Researcher: A binder for this site has to cover oily and aromatic side chains on several strands while accommodating the polar groups among them. The target is a bacterial YokE-like PH domain-containing protein: MILDNVNPNDLFPTEKKGPSVLGIIEYQVQGENEFEGAFIATNERLIMNVDMNGQFYYRSISYNEIEKIDYDGQTIMFKFNIGNVPMHDIKSANVEMFVEYVKQHMIV

The starting design is an 88-residue minibinder: GMTERDADEIVLALEFVRGYVGEKGEKLIDEFLEKMEKGGLSLEEKMEIFLEYADEIAEEVEKKKHSIDTVFHWFFMDLIKMLKAKAQ

In silico complex, binder last:
Amino acid sequence: MILDNVNPNDLFPTEKKGPSVLGIIEYQVQGENEFEGAFIATNERLIMNVDMNGQFYYRSISYNEIEKIDYDGQTIMFKFNIGNVPMHDIKSANVEMFVEYVKQHMIV
Amino acid sequence: GMTERDADEIVLALEFVRGYVGEKGEKLIDEFLEKMEKGGLSLEEKMEIFLEYADEIAEEVEKKKHSIDTVFHWFFMDLIKMLKAKAQ
């Protein structure tokens, strides 16, 4: 399974895949670690998929868990209720489209 | 149920969080690890030790969520939840 894609069978019946981003997620445990990861936006949620040293870790994230999302042209900063997740070295096209899509689904 | 691999995974995860949880959390983790290192433990005995400490350790990790990388915090809490479900 490619990190920035999702099996259609893993989506809810009313769920449609939107844009995604693939890049490096910083992860710091007893030193510096960086993992390749992706965020896949859908009309219902944000899906995080991370390669943790060959072990894939998948998490469904509700849009209401996102306090803010910023992009400076190099780094996406996801500001979640419990902490921040920076993503850099982004390999995806149309990062601005992804960020705008997420912002639209964050609107109360 | 809980497997030997699950027991190994939680031990490794706790060794990682130990540096971030403050003195109370460190003491709890050290007590857990000491009990887990006794020889001759069955999987059931390891599970009982885990359940004895899981809630208090999770509480100390939650107090320090802003000090731990967000992705690892999610991973650790998901691991605890999964293991508790397997213990039932």

Modeller: Every structure and binding outcome here is a prediction, not a measurement.

Researcher: Binder Asp69, in a loop, touches target Tyr27 and hydrogen-bonds to Gln28's backbone. Binder Trp74, on helix 4, lies against target Met48, Tyr57, Arg59, Ile61, Phe80 and Ile82. How do Asp69 to Tyr and Trp74 to Val affect recognition?

Modeller: Predicted recognition suffers, and no reliable pose emerges. Valine probably cannot cover the indole's footprint, though either edit could be responsible.

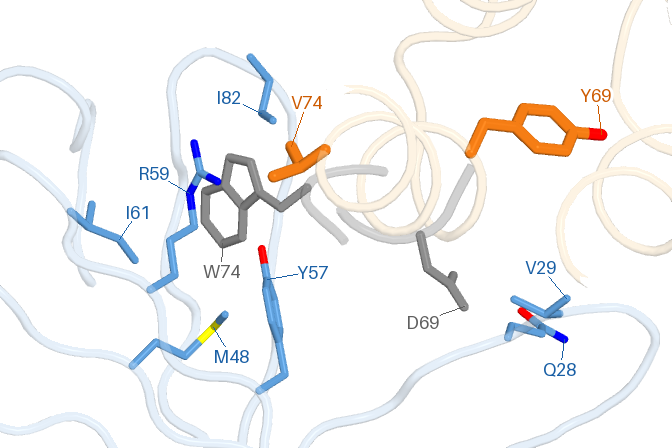
Trp74 to Val and Asp69 to Tyr overlaid on the earlier pose, old side chains gray, new ones orange, and target residues including Gln28 and Tyr57 blue. Dashes in these pictures mark polar contacts in a single prediction; some don't hold up in repeat predictions, and the text doesn't count them.

Researcher: Binder Phe75 rests on target Met52 and Tyr57. Is a candidate with Phe75 to Ser and Asp69 to Val stronger or weaker than the start?

Modeller: Weaker, as modelled, with its placement uncertain. Losing either the ring or aspartate's hydrogen bond could explain it.

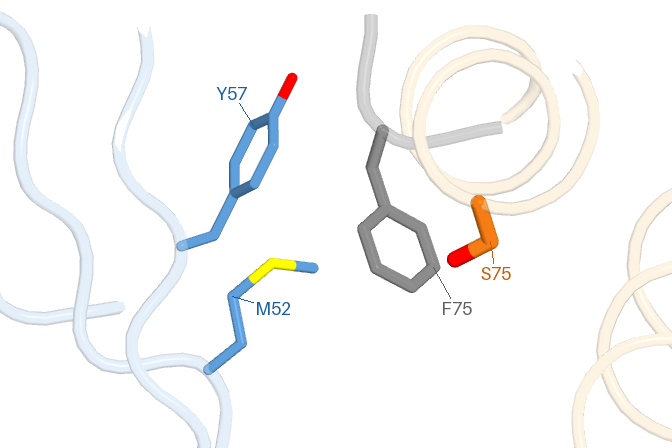
Phe75 to Ser overlaid on the earlier pose, beside target Met52 and Tyr57.

Researcher: Binder Lys65, on helix 3, touches target Ile82. Is binding preserved with Lys65 to Arg and Phe75 to Met?

Modeller: Essentially preserved in the prediction, so the start stays. Arginine keeps target Ile82, and methionine keeps Met52 and Tyr57, although some hydrogen bonds disappear. A long hydrophobic side chain seems an adequate substitute for the ring.

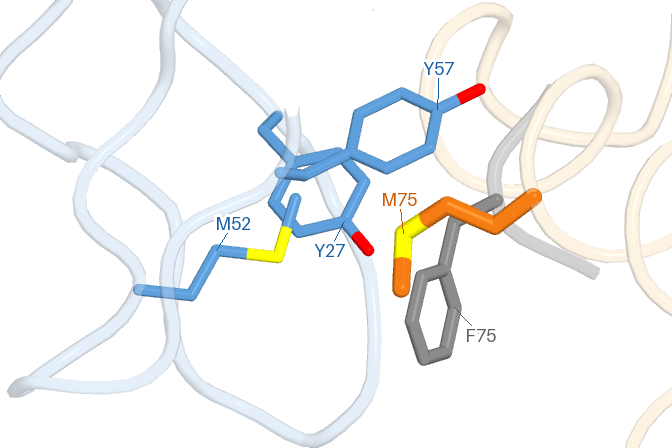
Phe75 to Met with target Tyr27, Met52 and Tyr57.

Researcher: On helix 1, binder Phe16 meets target Val29. What does Phe16 to Met do to recognition?

Modeller: Computed recognition looks much the same, and the edit is dropped. Methionine only grazes target Val29 and Gln30, suggesting the ring contributes little in this pose.

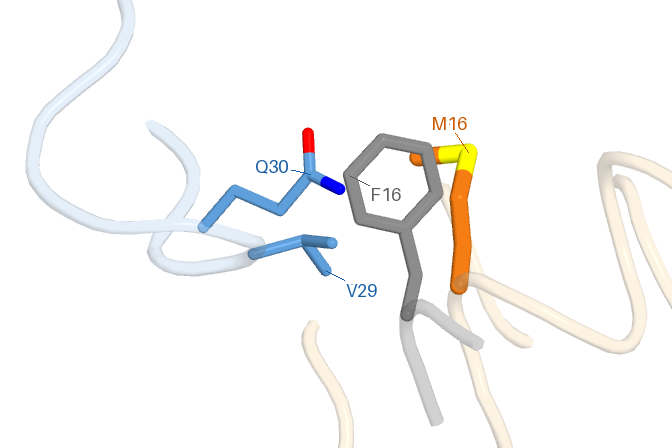
Phe16 to Met with target Val29 and Gln30.

Researcher: Do Phe16 to Val and Asp69 to Pro, facing the target's Tyr27 to Val29 loop, strengthen or weaken binding?

Modeller: They strengthen predicted binding, making this the running best. Valine retains target Val29, while proline rests on Tyr27 and Gln28 without aspartate's hydrogen bond. Proline may steady the binder loop leading into helix 4, but this candidate cannot separate the edits.

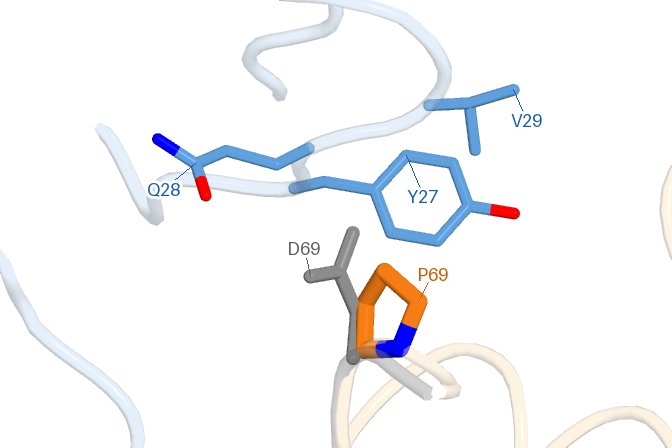
Asp69 to Pro with target Tyr27, Gln28 and Val29.

Researcher: Binder Phe72, on helix 4, now touches target Tyr27. Does binding survive Phe72 to Ile?

Modeller: Yes, it is predicted to be about level, so phenylalanine stays. Isoleucine meets target Asn33 and Phe35 instead, apparently trading one patch for another.

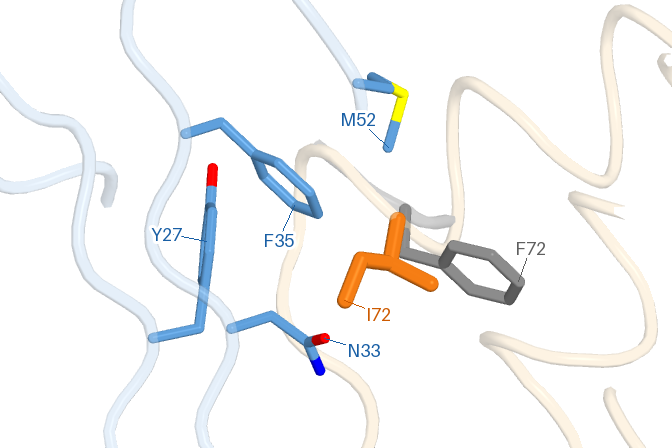
Phe72 to Ile with target Tyr27, Asn33 and Phe35.

Researcher: How does recognition respond to Trp74 to Glu alone, where the indole spans the target patch around Met48, Tyr57 and Phe80?

Modeller: It suffers in the prediction, with no dependable pose. Despite target Arg59 nearby, a carboxylate probably suits this largely hydrophobic surface poorly. Like valine earlier, it also offers much less area.

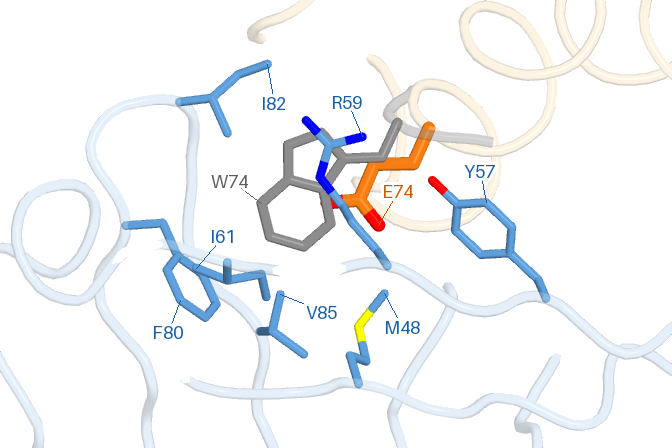
Trp74 to Glu overlaid on the earlier pose, among target Met48, Tyr57, Arg59 and Phe80.

Researcher: Binder Val16 touches target Val29. Is Val16 to Phe stronger or weaker than the running best?

Modeller: Stronger by prediction, and it is carried forward. The ring now reaches target Phe35 and Met52, plausibly burying more hydrophobic surface. This candidate differs from the start only by binder Pro69, which isolates the proline as beneficial.

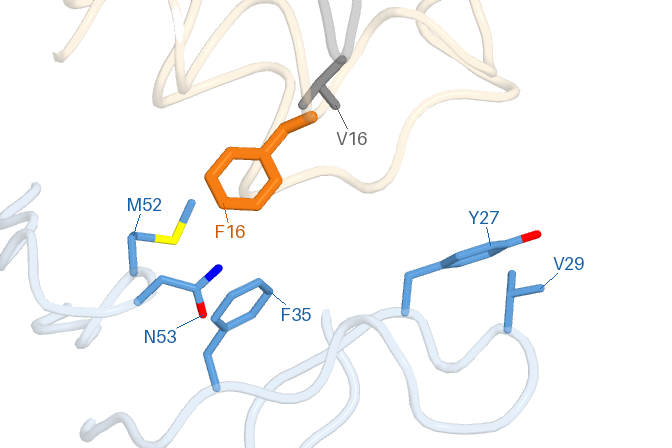
Val16 to Phe with target Val29, Phe35 and Met52.

Researcher: Binder Glu9 hydrogen-bonds to target Gln55, and binder Val71 nestles among target Met48, Met52, Tyr57 and Val85. Is binding preserved with Glu9 to His and Val71 to Tyr?

Modeller: No, predicted binding falls sharply, leaving no trustworthy pose. Tyrosine may be too large for valine's niche, though the histidine could contribute.

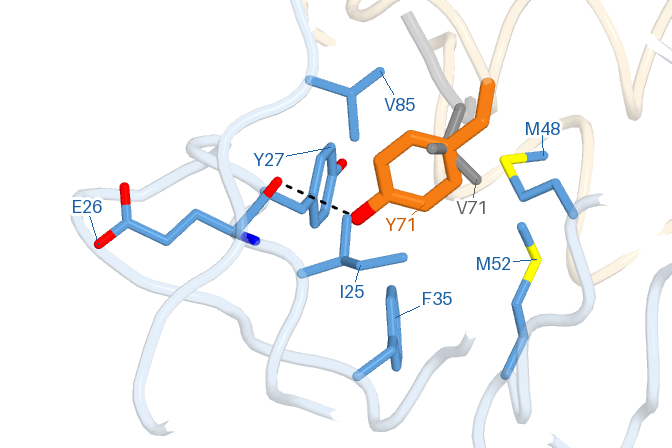
Val71 to Tyr with target Tyr27, Met48, Met52 and Val85.

Researcher: Binder Leu12 lies against target Gln55, while binder Lys65 now lacks a steady partner. How do Leu12 to Ser and Lys65 to Arg affect recognition?

Modeller: Modelled recognition declines. Serine makes no lasting contact, arginine just brushes target Ile82, and binder Phe16 leaves target Phe35 and Met52. Leucine may help seat helix 1, though its effect is not isolated.

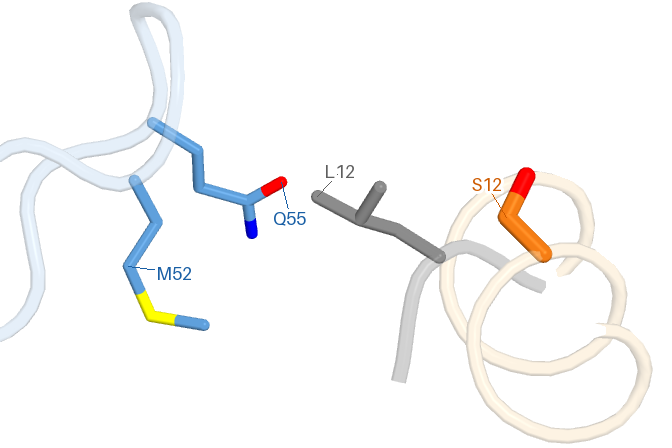
Leu12 to Ser with target Met52 and Gln55.

Researcher: Is binding stronger or weaker when Lys65 to Arg accompanies Val71 to Asn, in that niche by target Met48 and Val85?

Modeller: Far weaker, as computed, with no settled pose. Burying a polar amide among oily side chains is the likelier cost, since the arginine appears in a tolerated candidate earlier.

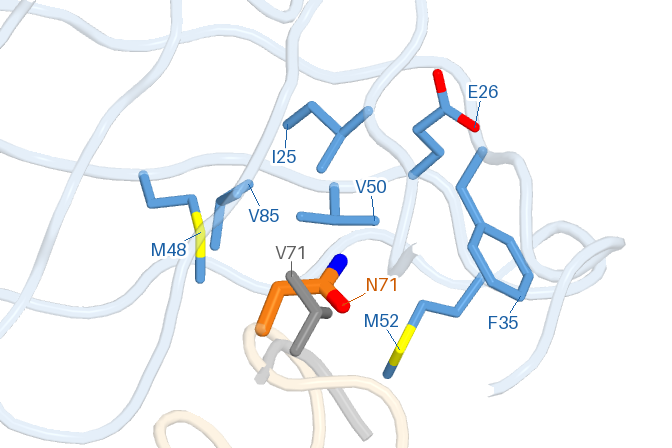
Val71 to Asn with target Met48, Val50, Met52 and Val85.

Researcher: Binder Phe72 now contacts target Asn33, Phe35 and Met52, and binder His73 skims target Ile82. Does binding hold with Phe72 to Trp and His73 to Glu?

Modeller: No, it is predicted to drop steeply. Without a credible pose, contacts cannot say why. Crowding by the indole and a charge beside target Ile82 are both possible.

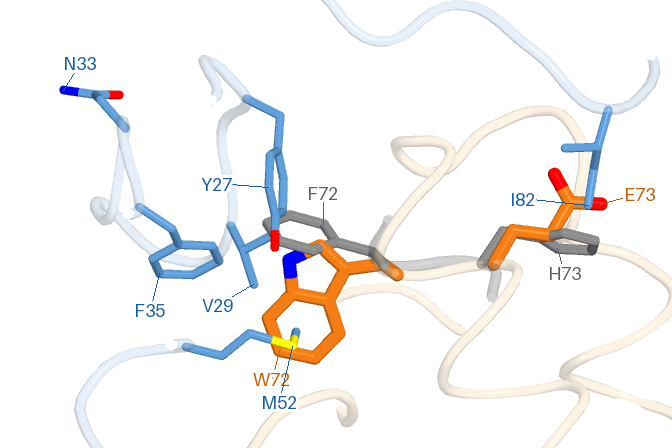
Phe72 to Trp and His73 to Glu with target Phe35, Met52 and Ile82.

Researcher: Binder Asp78 hydrogen-bonds to target Tyr57 and forms a salt bridge with Arg59. What happens to recognition with Asp78 to Gly plus Val71 to Ile in the hydrophobic niche?

Modeller: Predicted recognition suffers badly, and the pose is unresolved. Glycine removes the carboxylate and may loosen helix 4, while isoleucine may overfill the niche.

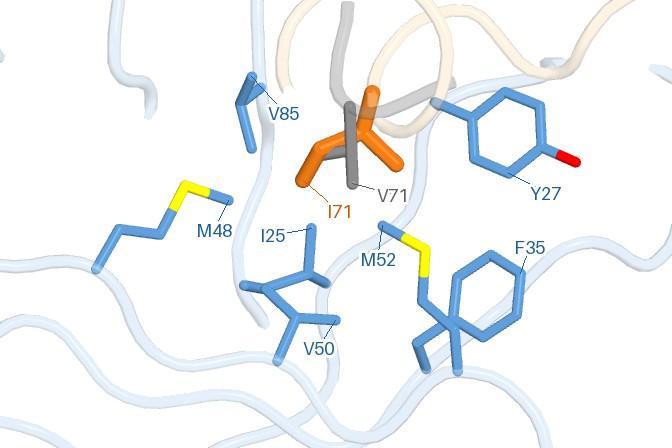
Val71 to Ile with target Phe35, Met48, Met52 and Val85.

Researcher: Binder Glu9 pairs with target Gln55, and binder Leu14 has no regular target contact. Do Glu9 to Arg and Leu14 to Ala bind more strongly or weakly?

Modeller: More strongly in the prediction, and both are kept. Arginine lies along target Gln55 and hydrogen-bonds to Phe56's backbone, while alanine stays off the interface. Binder Val71 also gains a backbone hydrogen bond with target Tyr27. Arginine's reach to the strand may help, but an indirect effect of alanine remains possible.

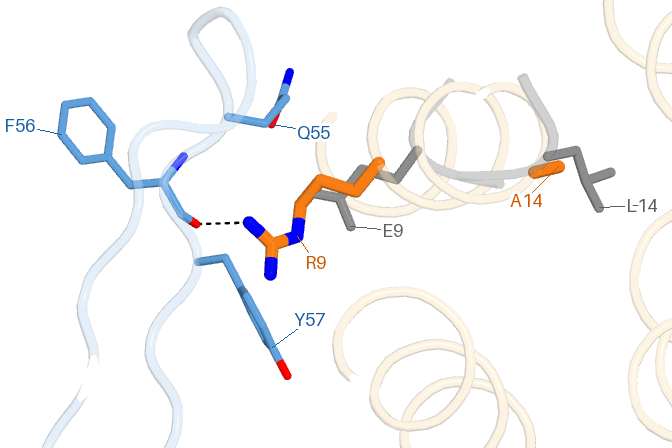
Glu9 to Arg and Leu14 to Ala with target Gln55, Phe56 and Tyr57.

Researcher: Binder Arg5 lightly touches target Gln55 and Phe56. Is binding retained with Arg5 to Leu and Asp78 to Asn, opposite target Tyr57 and Arg59?

Modeller: No, expected binding is greatly reduced. Leucine grazes target Gln55. Asparagine still touches target Tyr57 but loses the hydrogen bond and the Arg59 salt bridge. That points to the missing charge, without isolating it.

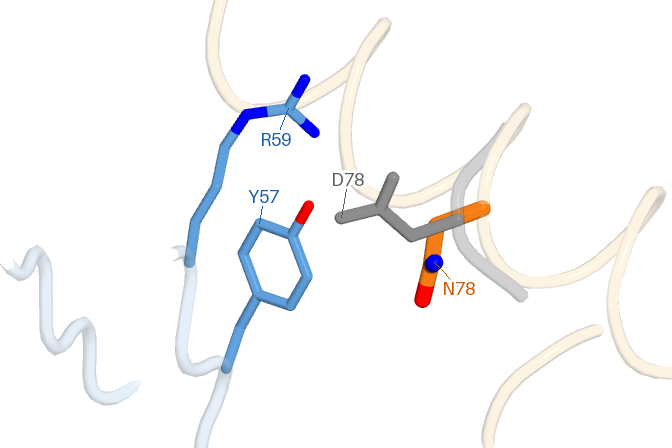
Asp78 to Asn with target Tyr57 and Arg59.

Researcher: Binder His66 hydrogen-bonds to target Ile82's backbone, and binder His73 leans on the same residue. How do His66 to Tyr and His73 to Tyr change recognition?

Modeller: Predicted recognition improves, and both join the running best. Each tyrosine presses against target Ile82. The larger rings may cover it well enough to outweigh the lost hydrogen bond, though neither earns separate credit.

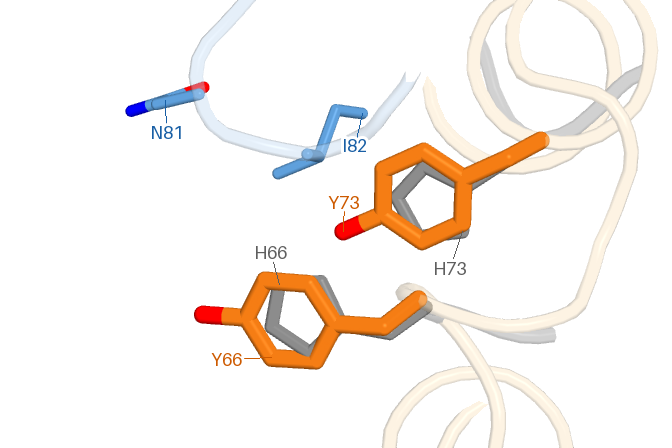
His66 to Tyr and His73 to Tyr with target Asn81 and Ile82.

Researcher: Is Leu12 to Arg, where leucine meets target Gln55, stronger or weaker?

Modeller: Weaker, as modelled. The new arginine touches target Gln55, but binder Arg9 no longer rests there, perhaps because the neighbouring charges repel. With the serine candidate, this suggests a preference for moderate, uncharged bulk.

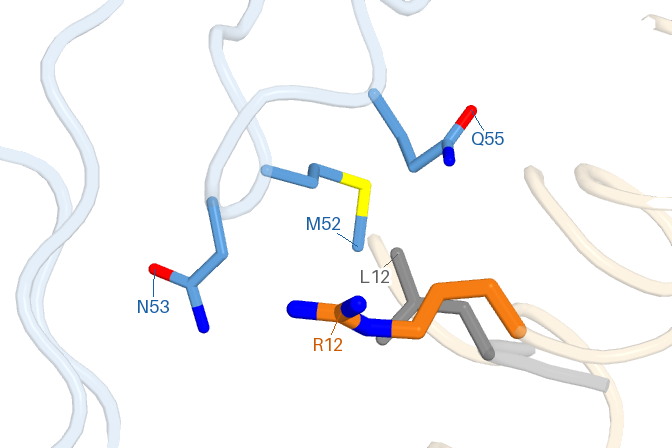
Leu12 to Arg with target Met52, Asn53 and Gln55.

Researcher: Binder Phe72 now spans target Tyr27, Val29, Phe35 and Met52, and binder Phe75 covers target Met52 and Tyr57. Is binding preserved with Phe72 to Val and Phe75 to Val?

Modeller: No, computed binding is much weaker. Binder Val75 keeps its partners, but Val72 reaches only target Tyr27, and binder Thr70 and Val71 lose hydrogen bonds. Since isoleucine at 72 and methionine at 75 are tolerated separately, the likely problem is too little combined bulk.

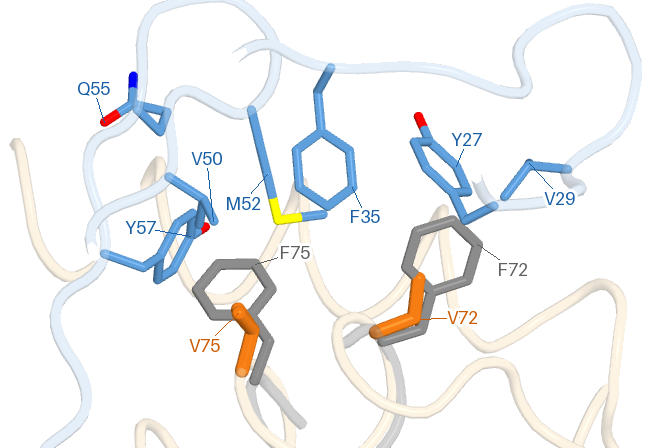
Phe72 to Val and Phe75 to Val with target Tyr27, Phe35, Met52 and Tyr57.

Researcher: Which candidate is best overall?

Modeller: The one carrying Glu9 to Arg, Leu14 to Ala, His66 to Tyr, Asp69 to Pro and His73 to Tyr. It is predicted to bind far better than the start, with a confidently modelled interface: GMTERDADRIVLAAEFVRGYVGEKGEKLIDEFLEKMEKGGLSLEEKMEIFLEYADEIAEEVEKKKYSIPTVFYWFFMDLIKMLKAKAQ

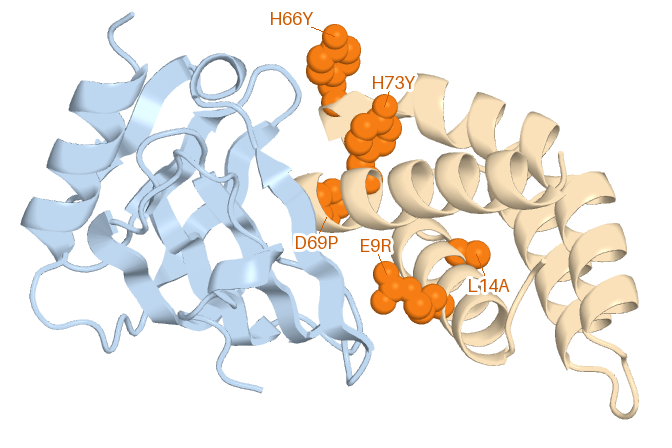
The whole final complex, target pale blue and binder pale orange, with side chains that differ from the start as orange spheres.

Researcher: What does this target want from a binder?

Modeller: The predictions favor a hydrophobic face on helix 4: compact valine at 71, broad tryptophan at 74, and substantial nonpolar side chains at 72 and 75, covering the target around Phe35, Met48, Met52 and Tyr57. Polar links flank it, from binder Thr70 to target Asn84's backbone and from binder Asp78 to target Tyr57 and Arg59.

Around that core, they favor proline at 69 against target Tyr27, and tyrosines at 66 and 73, as a pair, around target Ile82. On helix 1, they favor Leu12, Phe16, and Arg9 together with Ala14.

They disfavor glutamate at 74 and arginine at 12. Paired edits also caution, less conclusively, against larger or polar residues at 71, small ones at 74, shrinking 72 and 75 together, combining tryptophan at 72 with glutamate at 73, and removing the negative charge at 78.